The target is a tetratricopeptide repeat protein from Actinomycetes.

Target sequence: MDSRIERSRQLYERMAFDGDGSGLPIAERELDGVEADLALARGRLAHGRFLRDGQEDPQELAFFARAAELYEALDDSRGAAEALLWIGIFHQFIRDDDDAAMPALHRSRELAEQAGDRLGLSYALRHLGIAEHRAGRLDTAREHLEESTRLRREVDFLPGVAANLVGLSYIAAAQGRRDDAMTAAAEAGRIAGSTGALAIARQAEEALIRI

Starting minibinder sequence: GRLMTEEEYEAAYVLDNIVIPYTDSEEDFEEATKLLSDLLDYAKYGGGNIEVDEHLRKTRKLGKKVIKKFYRI

A model of the two together, with the target as the first chain:
Amino acid sequence: MDSRIERSRQLYERMAFDGDGSGLPIAERELDGVEADLALARGRLAHGRFLRDGQEDPQELAFFARAAELYEALDDSRGAAEALLWIGIFHQFIRDDDDAAMPALHRSRELAEQAGDRLGLSYALRHLGIAEHRAGRLDTAREHLEESTRLRREVDFLPGVAANLVGLSYIAAAQGRRDDAMTAAAEAGRIAGSTGALAIARQAEEALIRI
Amino acid sequence: GRLMTEEEYEAAYVLDNIVIPYTDSEEDFEEATKLLSDLLDYAKYGGGNIEVDEHLRKTRKLGKKVIKKFYRI
Repeated sequence: MDSRIERSRQLYERMAFDGDGSGLPIAERELDGVEADLALARGRLAHGRFLRDGQEDPQELAFFARAAELYEALDDSRGAAEALLWIGIFHQFIRDDDDAAMPALHRSRELAEQAGDRLGLSYALRHLGIAEHRAGRLDTAREHLEESTRLRREVDFLPGVAANLVGLSYIAAAQGRRDDAMTAAAEAGRIAGSTGALAIARQAEEALIRI
Repeated sequence: GRLMTEEEYEAAYVLDNIVIPYTDSEEDFEEATKLLSDLLDYAKYGGGNIEVDEHLRKTRKLGKKVIKKFYRI
């Protein structure tokens, strides 16, 4: 049993047997945290089913929105940032709507920064960069993806570095910087290969052929 | 001709540097080529067979489709 659920029972018993209801608001906040964690987890599972089947779960966005609402009310910046990141991803990839994604992605970036969550910040920056790349704002996209890459190296998230380098290779190619594009794609391939990230390795190989 | 707006410049760049070089669809390649030609004519002569807002919407749709292939998530 989750320790927060057990504590809520103990705080109820303090009221019921000792007449001390001062813990009831504390119990409510802890249970809101349990609900937030559960909603976030269910949202991720809904996303996983979309990746498996290609079928959108109509509850996915609602799970992430509930998690974000609860985490923000609890001042849990790390949890809120993650839930908002998933809202952005939902709009960006399931609904193919970068404009709808942007408010959630910007807020996720702010909260990840506030929480000191470098990995989370790297995800928000990557998805901002993808949106900017899709809009043709290549300098801004490059800046966000480069910062995401720096953060991912700092936390040793090497498959994530390789994934970003694939995107950066196509940005460089679009900007006429072919040598930089080939260098980024080759590095992505080396990192993806050494870490066993086979799907990213295939993307890097494709970039080397197409650029 | 007149100066292109920032949005028109971005659209031309997406068509010329993202969609045309990297699309796997012959139909999308032909559409992108026509959209680029129409946009450049509109910029140069102030005329053409397009509403600028619809042209930008079509360009963004094509760009999103191609760039989705560059990223896993």

None of these binders has been made or assayed, so every structure and every effect on binding is a computed prediction.

The first mutant combines p.Ile18Ala and p.Arg72Ala. It outperforms the starting design in silico and becomes the incumbent, the design on which further replacements are made. The start has no reliable placement on the target, whereas this mutant settles into one. Binder Ala18, in helix 1, makes no lasting contact, and Ala72, in the C-terminal loop, only grazes target Gln203. Removing bulk may let the binder seat itself, but neither replacement can be credited separately.

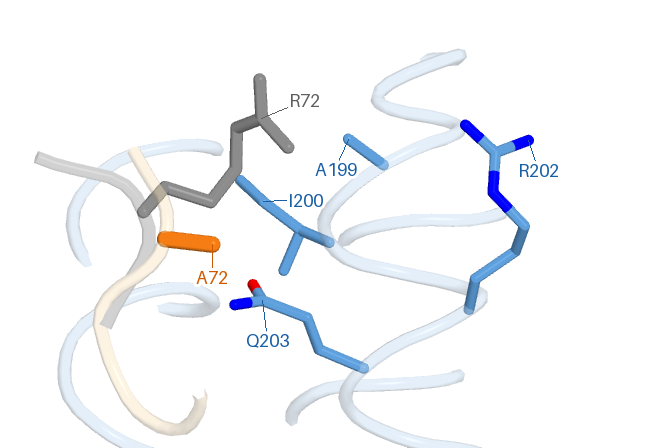
The p.Arg72Ala site, with the old side chain gray, the new one orange, and target Ala199, Ile200, Arg202 and Gln203 blue. These views use one predicted model apiece and draw its polar contacts as dashes; only those that persist from model to model count as bonds in the text.

With p.Arg60Lys, in helix 3, predicted affinity is essentially unchanged, and the incumbent stays. The arginine has no persistent partner on the target, while the lysine forms a salt bridge with target Asp99. The attraction may do little more than repay the cost of stripping water from both charges.

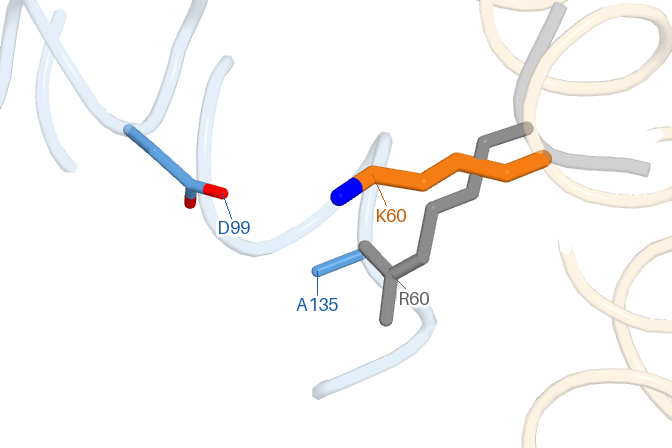
The p.Arg60Lys site with target Asp99 and Ala135.

Pairing p.Pro21Lys with p.Ile73Asn is predicted to weaken binding greatly. In the incumbent, Pro21 of helix 1 brushes target Arg210, and the terminal Ile73 hydrogen-bonds through its backbone to target Arg126. The mutant has no dependable bound arrangement. One replacement frees a constrained backbone and adds charge, the other makes a hydrophobic end polar, and this comparison cannot separate their effects.

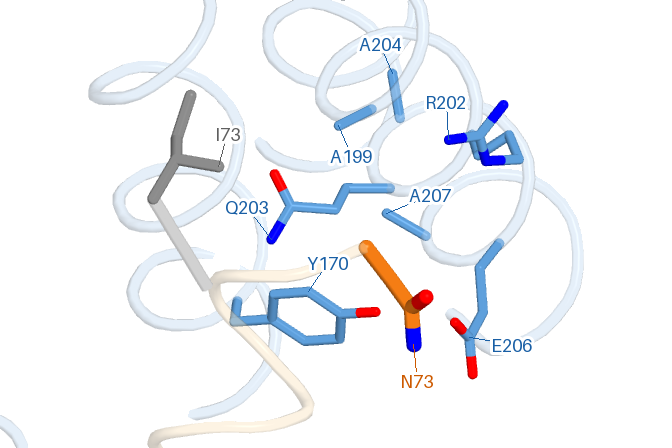
The p.Ile73Asn replacement overlaid on the incumbent's pose, with target residues including Tyr170, Gln203 and Glu206.

The mutant carrying p.Phe70Tyr and p.Tyr71Val is far inferior by the score. Binder Phe70, at the end of helix 3, rests against target His133 and Tyr170. Its loop neighbor Tyr71 nestles among target Ile130, His133, Leu145 and Gly167 and hydrogen-bonds to His133. After the replacements, the binder cannot be placed with confidence. Valine lacks both the reach and the hydroxyl of tyrosine, a plausible cause, although the hydroxyl added at position 70 may also matter.

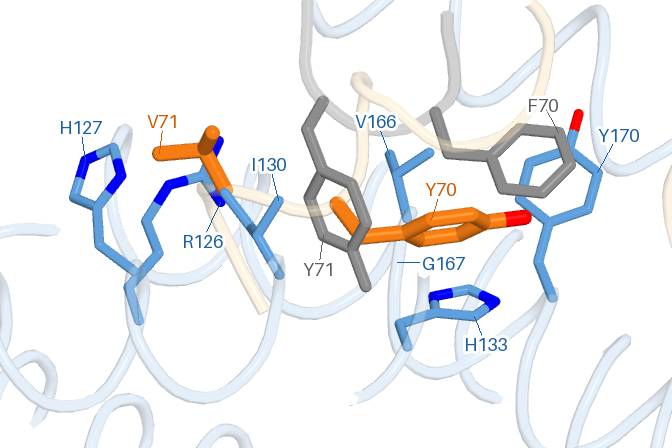
The p.Phe70Tyr and p.Tyr71Val replacements on the incumbent's pose, with target residues including Ile130, His133, Gly167 and Tyr170.

Together, p.Lys64Met and p.Lys69Gly, both in helix 3, leave predicted affinity about level and are not kept. Binder Lys64 lies against target Asp96 and Arg134, hydrogen-bonding to the Asp96 backbone but bringing its positive charge near the arginine's. Methionine gives up both the bond and the repulsion, and touches target Asp96, Asp97, Asp98 and Arg134. Binder Gly69 preserves the backbone hydrogen bond to target Gln203. Elsewhere, binder Lys68 gains a hydrogen bond to the target Phe93 backbone and a salt bridge to Asp96, while binder Asp24 loses its bridge to target Arg210. The gains and losses appear to cancel.

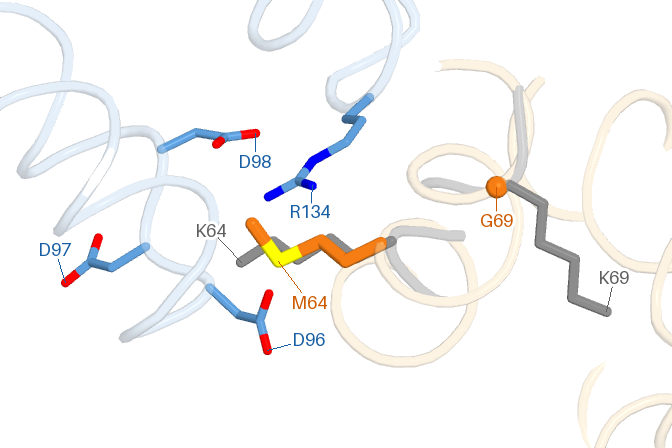
The p.Lys64Met and p.Lys69Gly sites with target Asp96, Asp97, Asp98 and Arg134.

Predicted affinity decreases sharply with p.Ala72Leu. The light touch of binder Ala72 on target Gln203 gives way to a complex with no settled geometry. The starting design, with arginine here, also lacks one, which suggests that this loop position has room only for a small side chain.

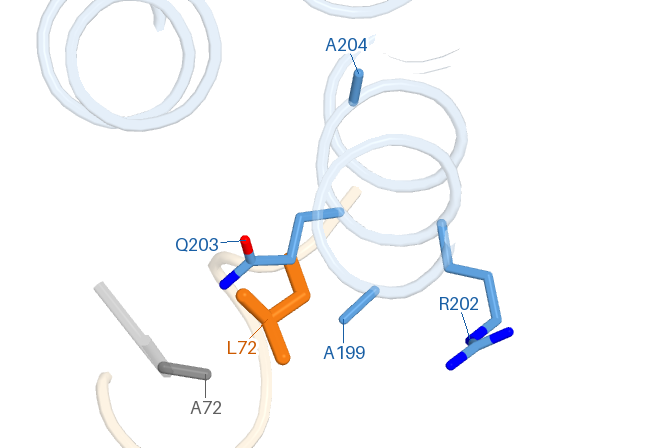
The p.Ala72Leu replacement on the incumbent's pose, with target Ala199, Arg202, Gln203 and Ala204.

In helix 2, p.Ala43Glu performs on a par with the incumbent in silico and is not adopted. Neither alanine nor glutamate engages the target consistently, so the added charge probably has little to act on. The backbone hydrogen bond from binder Lys69 to target Gln203 disappears without evident cost.

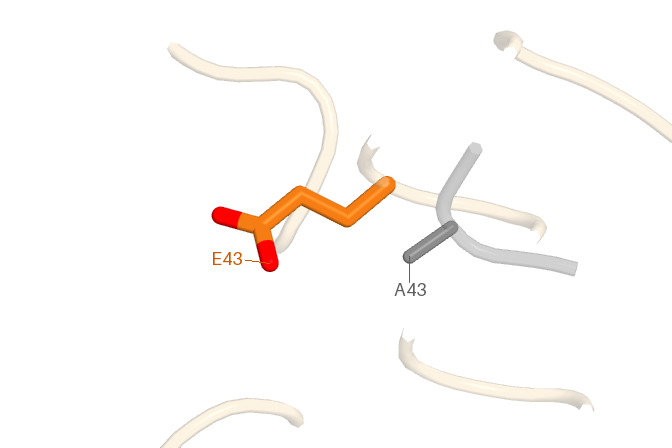
The p.Ala43Glu site, with no target residue near enough to draw.

The p.Phe70Arg mutant underperforms in silico. Where the phenylalanine ring leans on target His133 and Tyr170, arginine leaves the binder's position uncertain. Arginine can stack on aromatic rings, but it is flexible, charged and costly to bury, so this patch seems to prefer a neutral ring.

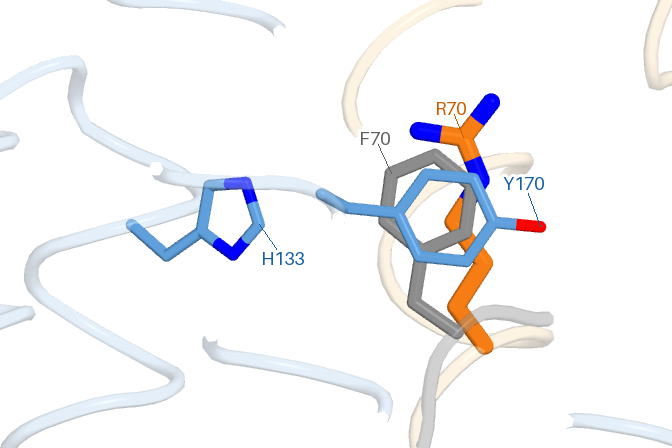
The p.Phe70Arg site with target His133 and Tyr170.

One residue earlier, p.Lys69Tyr is predicted to weaken binding severely. Binder Lys69 reaches target Gln203 through its backbone, which tyrosine could in principle also do, yet no credible complex emerges. Since glycine is tolerated here alongside Met64, the trouble more likely comes from adding a bulky ring than from removing the lysine.

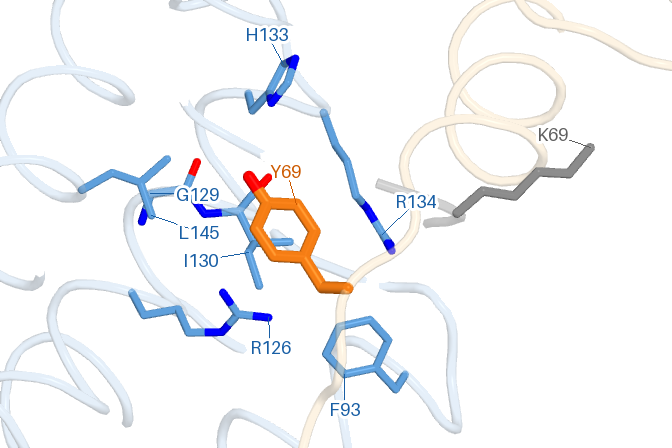
The p.Lys69Tyr replacement on the incumbent's pose, with target residues including Phe93, Ile130 and His133.

Combining p.Lys64Arg with p.Tyr71Glu gives a mutant that is much inferior by the score, with no trustworthy docking. Arginine retains the positive charge that binder Lys64 holds near target Asp96 and Arg134. Glutamate is the more drastic change, offering a carboxylate where the tyrosine ring meets the hydrophobic target residues Ile130 and Leu145. That mismatch is the likelier cause, though it is not isolated here.

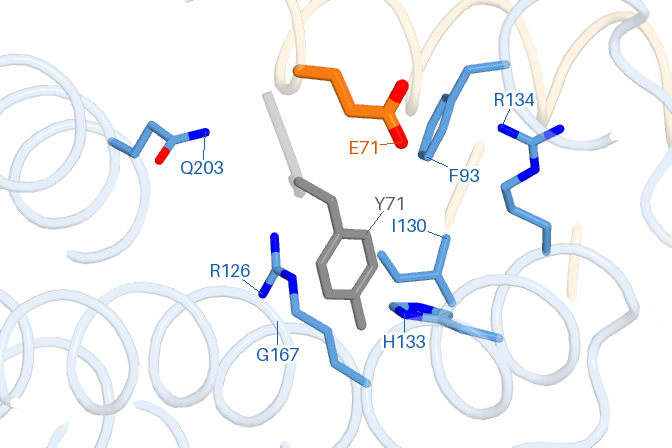
The p.Tyr71Glu replacement on the incumbent's pose, with target residues including Ile130, His133 and Gly167.

Back in helix 1, p.Tyr22Arg brings a large decrease in predicted affinity. Binder Tyr22 lies against target Tyr170 and Arg210, and its backbone hydrogen-bonds to Arg210. With arginine, the binder finds no definite seat. Losing the ring and setting a positive charge beside the target's arginine could both contribute.

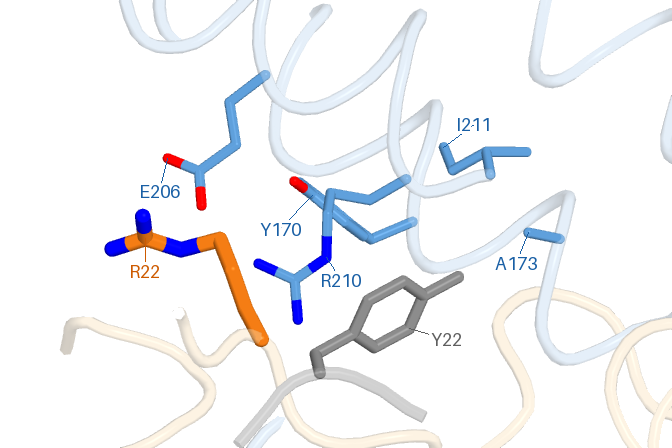
The p.Tyr22Arg replacement on the incumbent's pose, with target residues including Tyr170, Glu206 and Arg210.

A mutant with p.Tyr22Trp and p.Tyr71Ser underperforms heavily in silico, and its placement is unresolved. Tryptophan keeps an aromatic surface available for target Tyr170 and Arg210, though a larger one. Serine keeps a hydroxyl but is probably too short to fill the space by target Ile130, His133 and Leu145. Whether tryptophan alone would be tolerated at binder position 22 remains open.

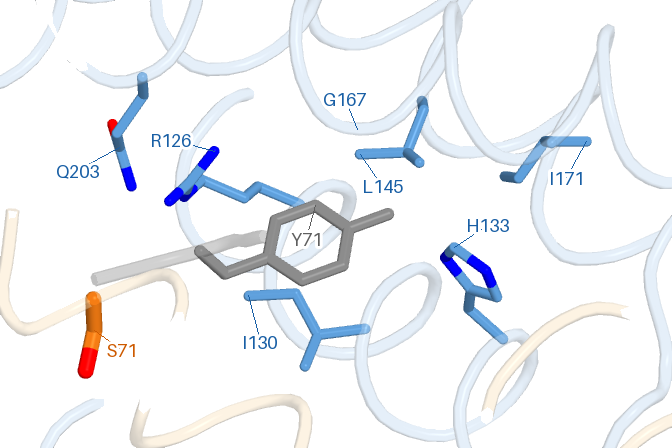
The p.Tyr71Ser replacement on the incumbent's pose, with target residues including Ile130, His133, Leu145 and Gly167.

Introducing p.Asn17Val with p.Tyr71Trp is predicted to weaken binding by a wide margin. Binder Asn17, in helix 1, contacts target Ala174 in the incumbent, but the mutant yields no firm arrangement to inspect. Tryptophan is wider than tyrosine and holds its hydrogen-bond donor elsewhere, so aromatic character may not be enough beside target His133. The valine could share the responsibility.

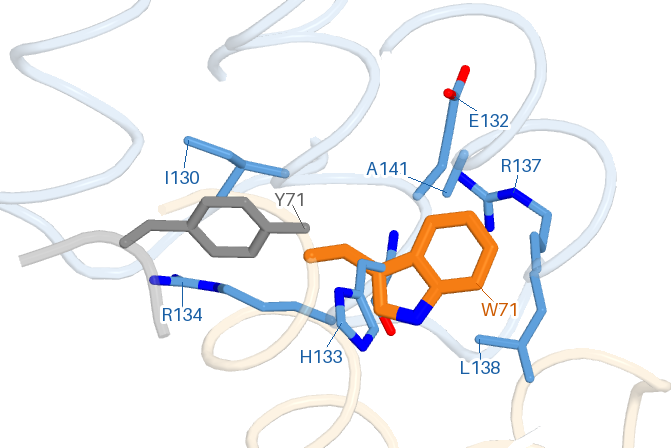
The p.Tyr71Trp replacement on the incumbent's pose, with target residues including Ile130, His133 and Leu138.

With p.Asn17Tyr and p.Thr23Lys, predicted affinity decreases steeply. The incumbent's Asn17 sits against target Ala174, and its Thr23, in the loop after helix 1, skims target Arg210. The mutant no longer docks convincingly. Tyrosine might crowd the alanine, or lysine might repel the arginine, but these modest contacts do not establish why the loss is so large.

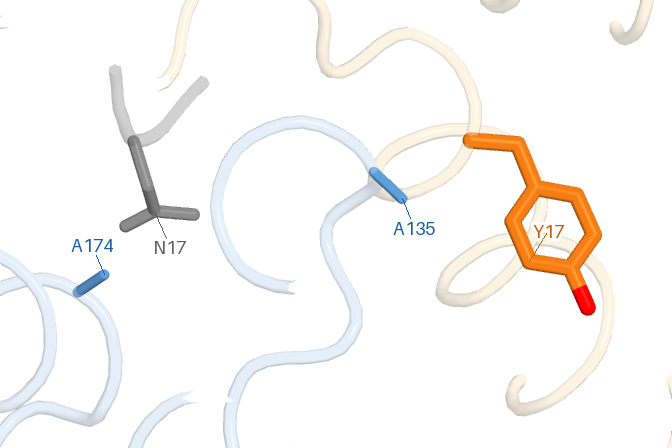
The p.Asn17Tyr replacement on the incumbent's pose, with target Ala135 and Ala174.

On its own, p.Pro21Lys is predicted to strengthen binding greatly, and this mutant becomes the incumbent. Proline brushes target Arg210, and lysine only brushes Arg210 and Ile211, which hardly explains the gain. More happens further along helix 1: binder Ala11 now meets target Gly136, and binder Val14 meets target Gly136 and Leu138. Meanwhile, binder Glu10 leaves target Gly136 and Arg137, and binder Asn17 leaves target Ala174.

Proline cannot donate a helical backbone hydrogen bond, so replacing it may let the helix relax and present a more hydrophobic face. The result also points to p.Ile73Asn as the harmful member of the earlier pair, at least when Lys21 is present.

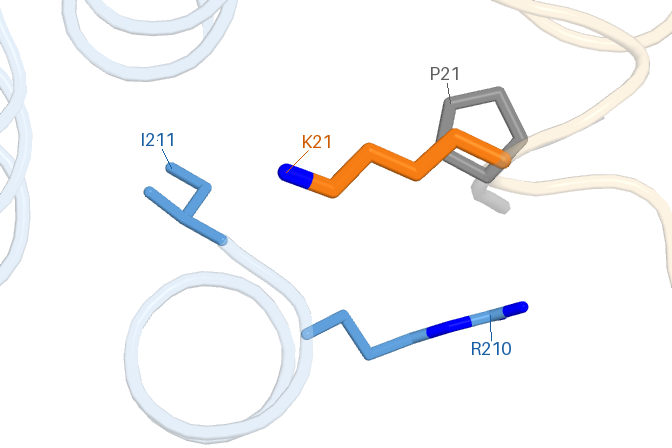
The p.Pro21Lys site with target Arg210 and Ile211.

Made on this new incumbent, p.Tyr71Asp is far inferior by the score. Tyrosine's fit against target Ile130, His133, Leu145 and Gly167 is exchanged for an ill-defined complex. Aspartate is short and charged, so it presumably can neither fill this largely nonpolar site nor stay well hydrated within it. Here position 71 changes alone, which supports its suspected role in the paired replacements.

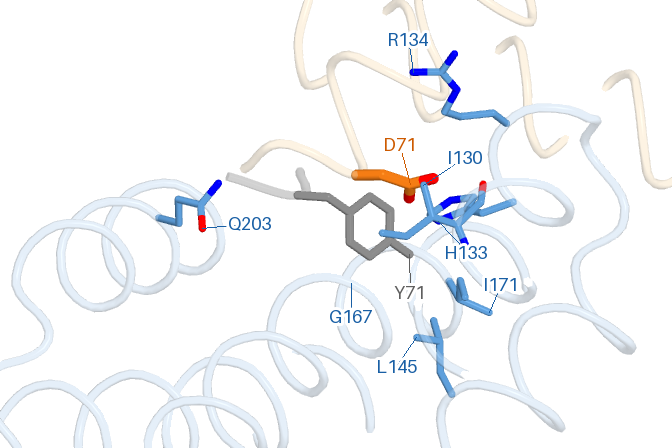
The p.Tyr71Asp replacement on the incumbent's pose, with target residues including Ile130, His133, Leu145 and Gly167.

The best design overall carries p.Ile18Ala, p.Pro21Lys and p.Arg72Ala. It far outperforms the start in silico, and its interface is predicted with confidence.

Final sequence: GRLMTEEEYEAAYVLDNAVIKYTDSEEDFEEATKLLSDLLDYAKYGGGNIEVDEHLRKTRKLGKKVIKKFYAI

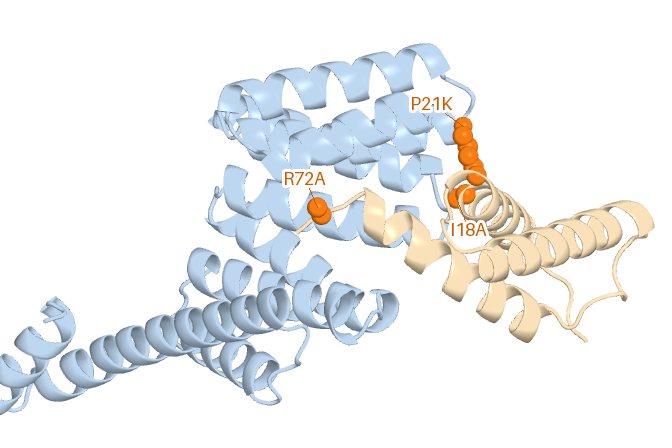
The whole final complex, with the target pale blue, the binder pale orange, and the side chains changed by p.Ile18Ala, p.Pro21Lys and p.Arg72Ala as orange spheres.

Against this target, the predictions favor a binder anchored by aromatic side chains. Binder position 71 calls for tyrosine, which fits among target Ile130, His133, Leu145 and Gly167 and hydrogen-bonds to His133. Binder Phe70 covers target His133 and Tyr170, and binder Tyr22 covers target Tyr170 and Arg210. Beside these anchors, the models prefer a small residue at binder position 72 and lysine over proline at 21.

Nonpolar side chains extend the modelled interface, with binder Ala11, Val14 and Leu15 along the target patch of Ala135, Gly136 and Leu138, and binder Ile67 against target His133 and Arg134. Polar links join binder Asp24, Lys64, Lys68 and the Lys69 backbone to target Arg210, Asp96, Phe93 and Gln203, respectively. These appear more exchangeable, and an extra salt bridge need not raise predicted affinity.

The predictions argue against arginine at binder positions 22 and 70, a bulky ring at 69, a larger side chain at 72 and, probably, asparagine at 73. Most consistently, they disfavor giving up Tyr71: every mutant that does so falls far behind, although only aspartate is examined alone.